User: The target is an HPF/RaiA family ribosome-associated protein from Lysobacter.

Target sequence: MRIEINHDKNIQFDESVERHVRQTLDNTLARFADQVTRVEVHLHDKNAERRGANDRQCLLEAKVEGRPPLAVSDDADSIGAAITGAAKKLQRRLDTDLGRLH

Starting nanobody, numbered sequentially: QVQLVESGGGLVQAGGSLRLSCAASGSISNAYKMGWYRQAPGKQRELVAAITLSGSTNYADSVKGRFTISRDNAKNTVYLQMNSLKPGDTAVYYCNLRTIEGDYVQDYWGQGTQVTVSS

Predicted starting complex, target first:
Amino acid sequence: MRIEINHDKNIQFDESVERHVRQTLDNTLARFADQVTRVEVHLHDKNAERRGANDRQCLLEAKVEGRPPLAVSDDADSIGAAITGAAKKLQRRLDTDLGRLH
Amino acid sequence: QVQLVESGGGLVQAGGSLRLSCAASGSISNAYKMGWYRQAPGKQRELVAAITLSGSTNYADSVKGRFTISRDNAKNTVYLQMNSLKPGDTAVYYCNLRTIEGDYVQDYWGQGTQVTVSS
Repeated sequence: MRIEINHDKNIQFDESVERHVRQTLDNTLARFADQVTRVEVHLHDKNAERRGANDRQCLLEAKVEGRPPLAVSDDADSIGAAITGAAKKLQRRLDTDLGRLH
Repeated sequence: QVQLVESGGGLVQAGGSLRLSCAASGSISNAYKMGWYRQAPGKQRELVAAITLSGSTNYADSVKGRFTISRDNAKNTVYLQMNSLKPGDTAVYYCNLRTIEGDYVQDYWGQGTQVTVSS
């Protein structure tokens, strides 16, 4: 499963955040690893000039072999929480769409 | 809704250049990616280039080093500079905008602009 990460300039993105993204996705999507070929991560600061509740967004686009892409998003107070929430949404969406094909 | 209008296509000799433009109108607040796809007759539509809101770019291997995607946020316009064109680049080029609506991807497409590269 290939993971590609895109983020806004105002997002502090370092090796620690990158490792967290990759570990979260690898762990959460482990049972779909042979069906999901690519996950695009989009990290946004929705209120870059203003502070507000849940102003960090993680959007995940998953490329599934032989199927149209899936996307989910989650908003949270932190990038870490937004990543975790979006990953859980993607896992649930894959469970529904793929039915755990084994 | 979103309207996408492409322009800049045409006939060009191999080795030549074209610049495609795509203007987006309507609500694009939930957009996360814009790009260009192309489709030759009898073939599947394929990605050429994409650009995110953060400015990150992605290119098909067949066009890397020859094509450059860029955008003008003030005009909600994305551009594709196509250099060193080859006959194999002949296709209809479609502008694409990707949004997330609820929990699914929504693709918006332009009507397409023909690019024909003669040998």

Binding is judged from predicted structures, so structures and outcomes alike are computed rather than measured.

Rate the binder edit Y32I: helps, hurts, or neutral?

Reply: It is predicted to hurt. Tyr32, in the binder's CDR1, rests against target His42 and Leu59 and hydrogen-bonds to Glu61. Isoleucine has neither the ring nor the hydroxyl, and this design cannot be placed reliably on the target.

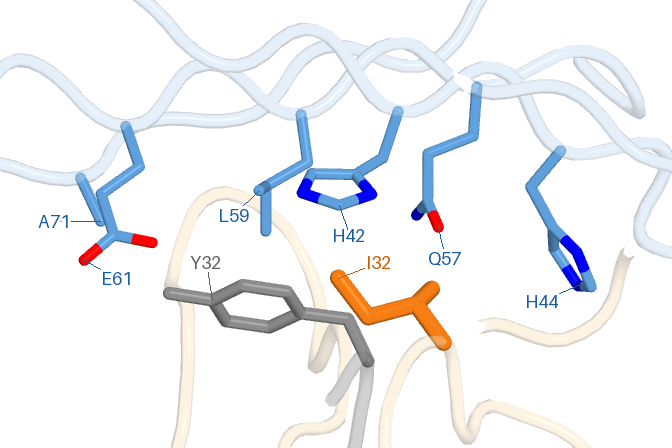
Y32I, with the old side chain gray, the new one orange, and target residues including His42, Leu59 and Glu61 blue. Only one of the repeated predictions is pictured each time, with dashes for its possible hydrogen bonds; the description keeps to bonds found in a majority of the models.

User: Tell me if K33Q compromises binding.

Reply: Yes, predicted binding is compromised. Lys33 in CDR1 forms salt bridges with target Glu40 and Glu61. Glutamine's position is uncertain, but a neutral amide cannot replace that charge pairing.

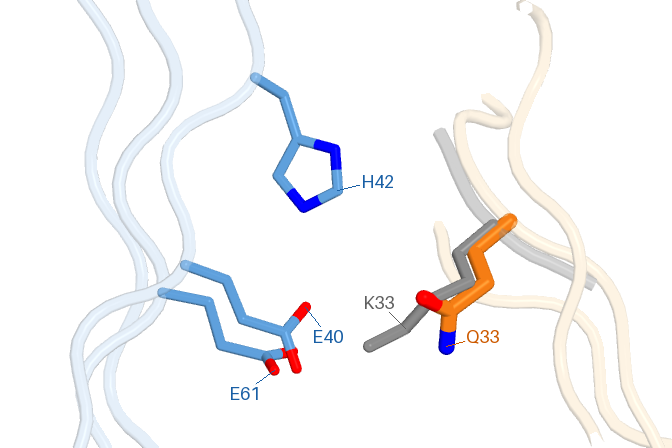
K33Q laid onto the earlier design's pose, near target Glu40, His42 and Glu61.

User: Assess whether Y32R is likely to gain or lose affinity.

Reply: It is likely to lose affinity. Arginine could in principle pair with target Glu61, but no dependable binding mode emerges. Charge is apparently no substitute for the tyrosine's packing and hydrogen bond.

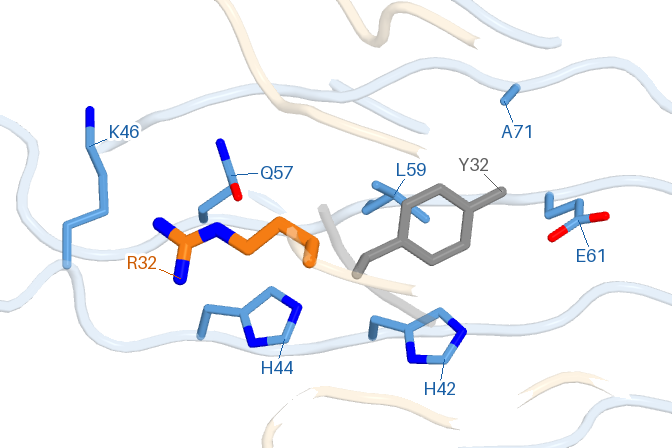
Y32R beside target His42, Leu59 and Glu61.

User: Is D103N predicted to strengthen or weaken binding?

Reply: Neither; predicted binding stays about the same. Asp103 in CDR3 has a backbone hydrogen bond with target Arg93, which might survive the loss of charge, though asparagine's placement is too uncertain to tell. The edit is not kept.

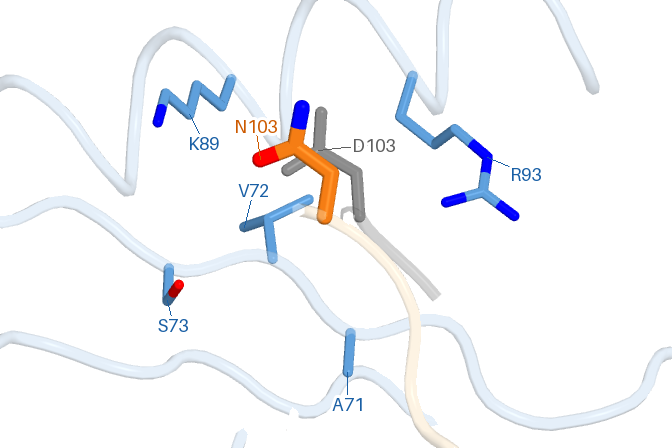
D103N near target Val72 and Arg93.

User: State how I100V alters the interaction.

Reply: It leaves the predicted interaction essentially unaltered. Ile100 in CDR3 lies against target Leu59, Ala71 and Val72. The shorter valine keeps the first two contacts while binder Asp103 picks up the third, perhaps compensating. The starting design remains the running best.

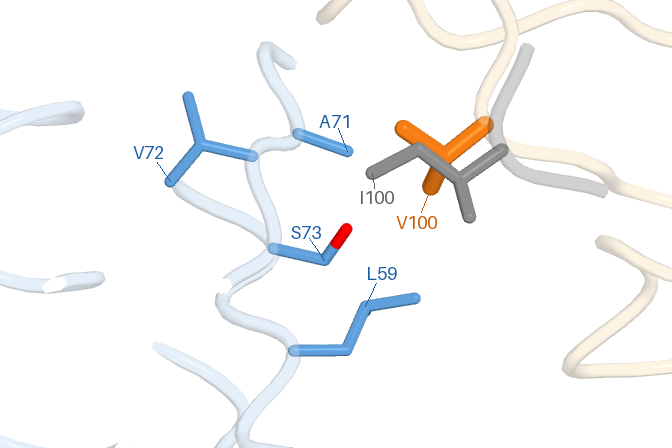
I100V with target Leu59, Ala71 and Val72.

User: Compare Y32F/S56N/D103G/Y104W with the running best: which binds more tightly?

Reply: The running best is predicted to. Phenylalanine lacks the hydroxyl that binder Tyr32 offers target Glu61, while Ser56 in CDR2 and Tyr104 in CDR3 have only glancing contacts to lose. With Asp103 also changed and the fit unresolved, no single edit can be blamed.

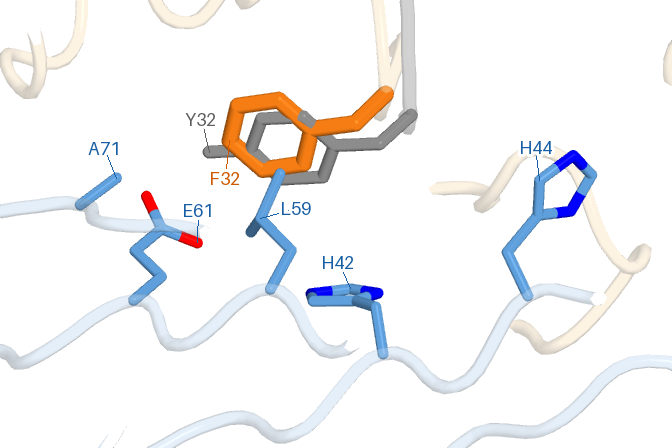
Y32F near target His42, Leu59 and Glu61.

User: Does V105T help, hurt, or make no difference?

Reply: It hurts predicted binding. Val105 in CDR3 sits against target Leu70 and Ala71. Threonine has no settled placement, but it plausibly brings a polar hydroxyl to a nonpolar contact while keeping similar branched bulk.

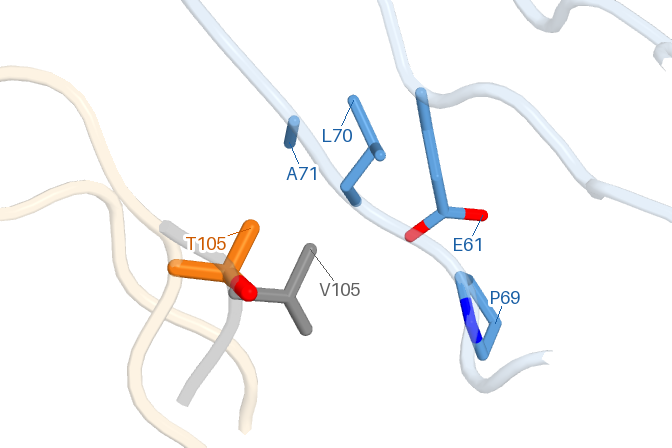
V105T beside target Pro69, Leu70 and Ala71.

User: Tell me if V105A compromises binding.

Reply: It doesn't; it greatly strengthens predicted binding. Alanine trades valine's contacts for packing and a backbone-to-backbone hydrogen bond with target Pro69. Binder Asp103 swaps its backbone bond with target Arg93 for one with Ala71 and gains contact with target Val72, while binder Tyr32 reaches target Ala71. The smaller side chain probably lets CDR3 settle along the target's strand. This design becomes the running best.

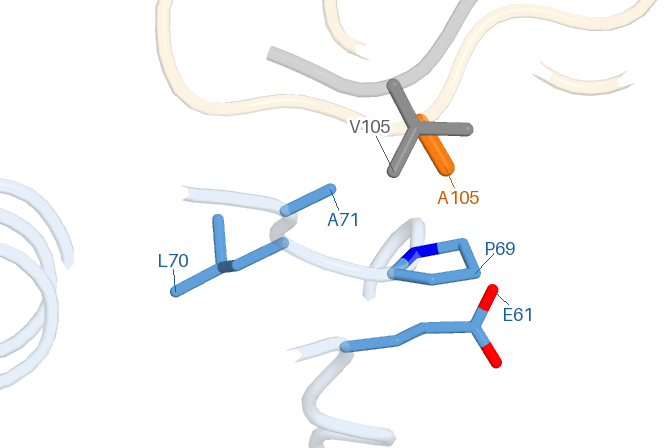
V105A beside target Pro69, Leu70 and Ala71.

User: Is K33I likely to gain or lose affinity?

Reply: It is likely to lose a great deal. Isoleucine cannot form lysine's salt bridges with target Glu40 and Glu61, and no clear binding mode appears. As with K33Q, the charge seems important in this setting.

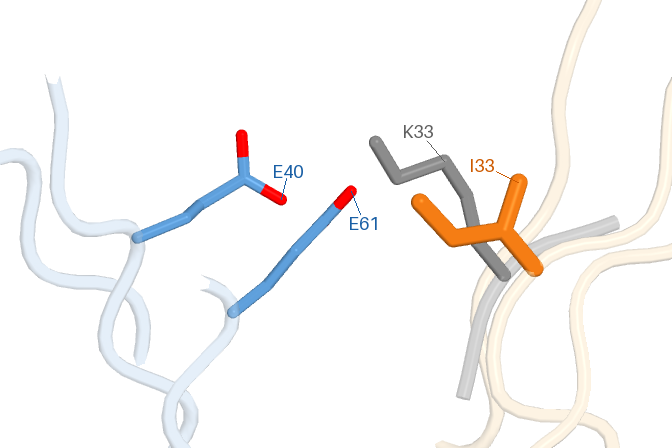
K33I with target Glu40 and Glu61.

User: Is Y32V/S54A/I100D/Y104F predicted to strengthen or weaken binding?

Reply: It is predicted to weaken it sharply, leaving the complex poorly defined. The binder loses the Tyr32 ring and the Tyr104 hydroxyl, which probably supplies a hydrogen bond to target Asp97. I100D puts a charge by nonpolar target Leu59, Ala71 and Val72, and S54A alters a CDR2 contact with target His7. Any of these could contribute.

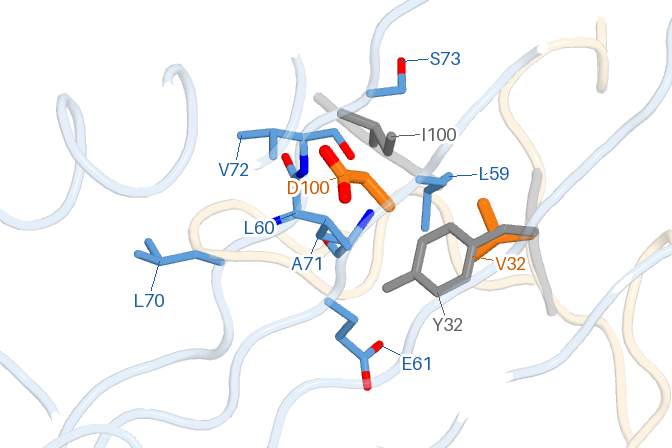
Y32V and I100D laid onto the earlier design's pose, near target Leu59, Glu61 and Ala71.

User: State how G102P alters the interaction.

Reply: The predicted interaction is greatly diminished, with no reliable placement. Gly102 in CDR3 only grazes target Ala71, so contacts do not explain this. Proline may forbid a backbone shape the loop needs.

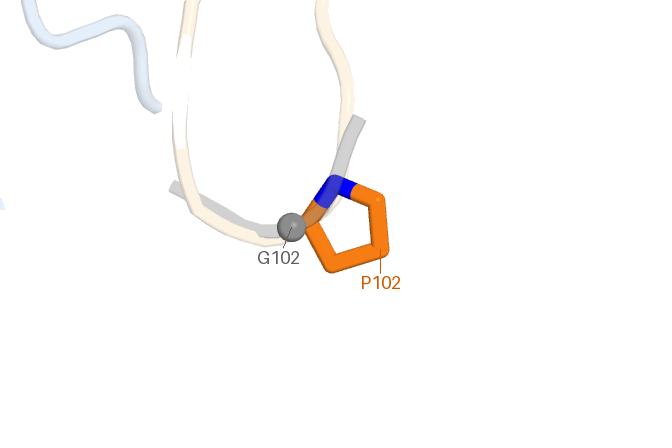
G102P, with no target residue close enough to be drawn.

User: Which binds more tightly, Y32Q/S56G/R98H/D103Y or the running best?

Reply: The running best, by a wide predicted margin. There, binder Tyr32 and CDR3's Arg98 both engage target Glu61, binder Ser56 hydrogen-bonds to target Asn6, and binder Asp103 forms a salt bridge with target Arg93. All four polar links are put at risk together, and the new arrangement is unclear, so their shares cannot be separated.

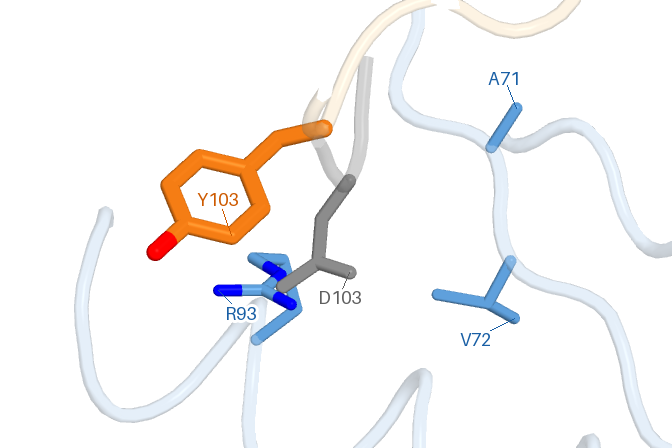
D103Y near target Ala71, Val72 and Arg93.

User: Rate I28T/K33I/T52K/I100A: helps, hurts, or neutral?

Reply: It is predicted to help. In CDR2, Lys52 keeps threonine's contact with target His42 and also reaches Asn6. Binder Ala100 holds target Leu59 and Ala71 but lets go of Val72. In CDR1, position 28 has no steady contact before or after, and Ile33 gives up both salt bridges. Elsewhere, binder Asn30 gains a hydrogen bond to target Gln57, binder Ser54 meets target Asn6, and binder Tyr104 pairs backbones with target Ala71.

Since K33I alone fares far worse, its companions apparently compensate, though none is isolated. All four edits join V105A in the running best.

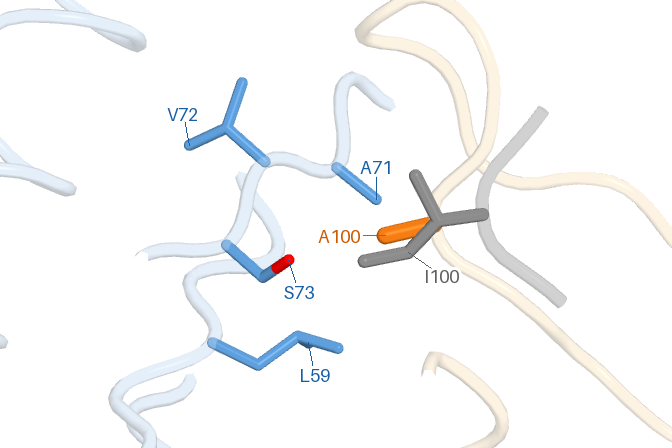
I100A with target Leu59, Ala71 and Val72.

User: Tell me if R98K compromises binding.

Reply: Yes, modelled binding is compromised. Binder Arg98 forms a salt bridge with target Glu61, which lysine scarcely reaches, and binder Asn30 loses its bond to target Gln57. Arginine's length and forked tip seem to matter beyond its charge.

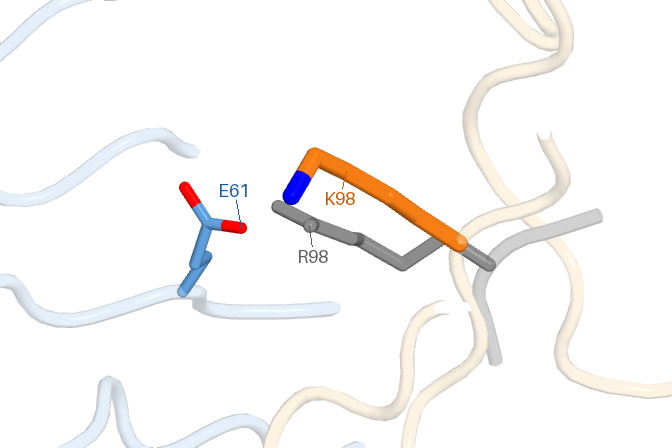
R98K with target Glu61.

User: Assess whether G102A is likely to gain or lose affinity.

Reply: It is likely to lose much of its affinity, and its docking is uncertain. Binder Gly102 has no steady target contact to explain this. With both proline and alanine costly, the loop probably needs glycine's backbone freedom.

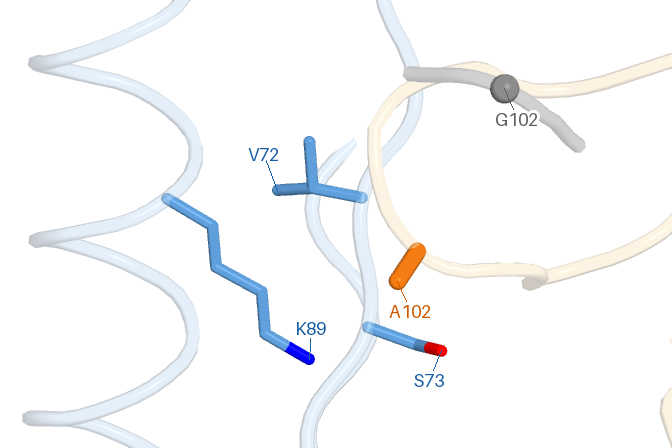
G102A laid onto the earlier design's pose, near target Val72, Ser73 and Lys89.

User: Is L53Y predicted to strengthen or weaken binding?

Reply: It is predicted to strengthen it. Both residues at this CDR2 position lean on target His44, but an aromatic ring may suit the flat histidine better. Binder Ser29 also gains a backbone hydrogen bond with target Lys46, while binder Tyr32 loses contact with target Ala71. The edit joins the running best.

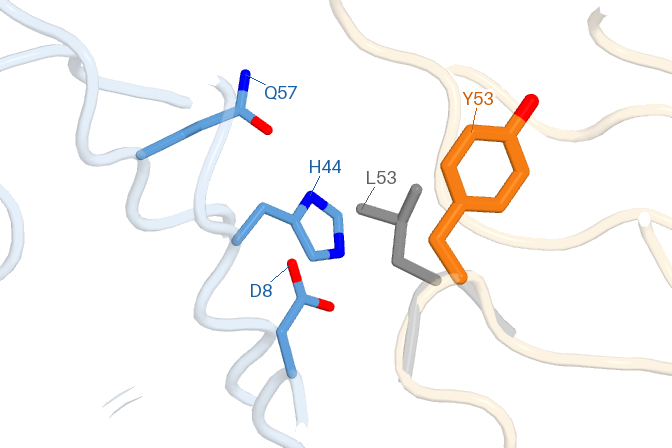
L53Y near target Asp8, His44 and Gln57.

User: State how Y104D alters the interaction.

Reply: The computed interaction is severely diminished. Binder Tyr104 lies against target Leu70 and Arg93 and hydrogen-bonds to Asp97 and the Ala71 backbone. Aspartate finds no trustworthy placement; it lacks the ring and may be repelled by target Asp97.

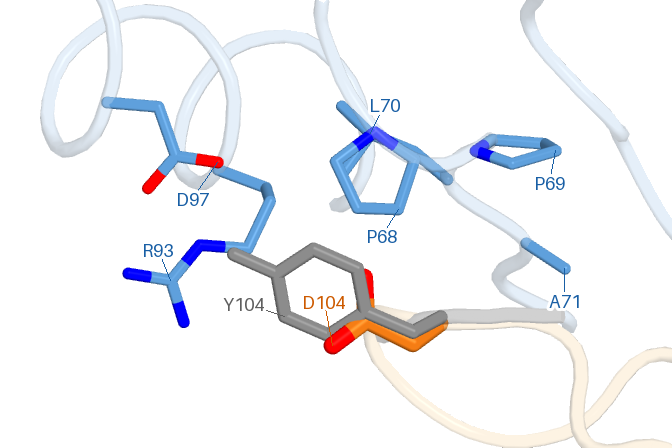
Y104D laid onto the earlier design's pose, near target Leu70, Arg93 and Asp97.

User: Compare S29G with the running best: which binds more tightly?

Reply: The running best is expected to, by far. Ser29 in CDR1 has backbone hydrogen bonds with target Lys46 and Gln57. Glycine may loosen the loop that presents them, though the variant's geometry is too doubtful to confirm that.

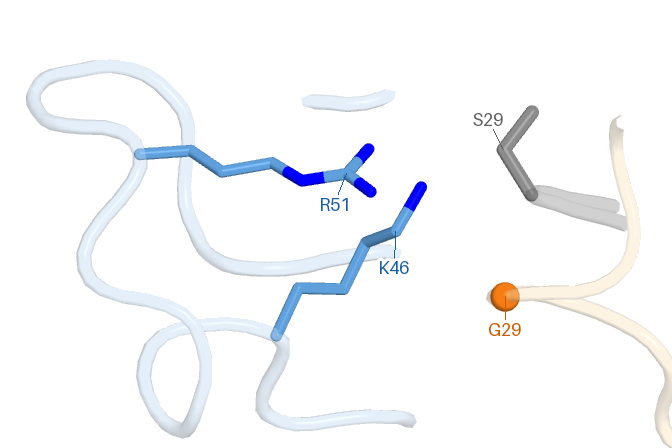
S29G laid onto the earlier design's pose, near target Lys46 and Arg51.

User: Which design is best overall?

Reply: The one carrying I28T/K33I/T52K/L53Y/I100A/V105A, which has a confidently modelled interface and far better predicted binding than the start.

Its sequence: QVQLVESGGGLVQAGGSLRLSCAASGSTSNAYIMGWYRQAPGKQRELVAAIKYSGSTNYADSVKGRFTISRDNAKNTVYLQMNSLKPGDTAVYYCNLRTAEGDYAQDYWGQGTQVTVSS

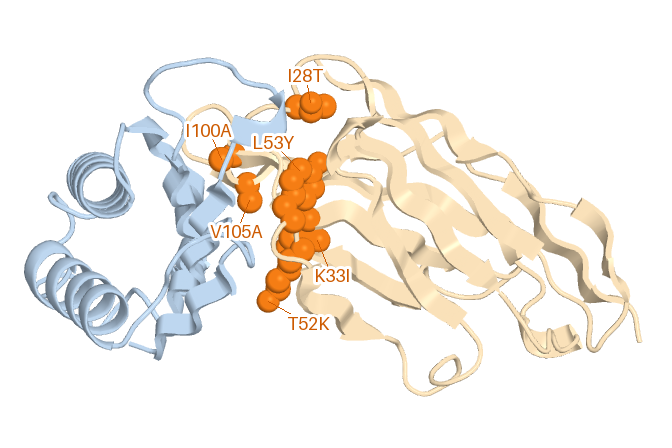
The final complex, with the target pale blue, the binder pale orange, and side chains that differ from the start as orange spheres.

User: What does this target want from a binder?

Reply: The predictions favor a CDR3 that pairs backbones with target Pro69 and Ala71. On the binder, that goes with a small Ala105, a flexible Gly102 and a nonpolar residue at 100. Binder Tyr104 covers target Leu70 and Arg93 and bonds to Asp97, while binder Asp103 offers Arg93 a countercharge.

Around target Glu61, they favor binder Tyr32 and Arg98, with Ser29 and Asn30 supplying further CDR1 hydrogen bonds. In CDR2, they favor an aromatic Tyr53 against target His44. Binder Lys52 reaches target Glu4, Asn6 and His42 in the final design, though its own contribution is not isolated.

They disfavor replacing binder Tyr32 or Gly102, and placing glycine at 29, lysine at 98, aspartate at 104 or threonine at 105. Binder Lys33 appears dispensable only alongside other edits.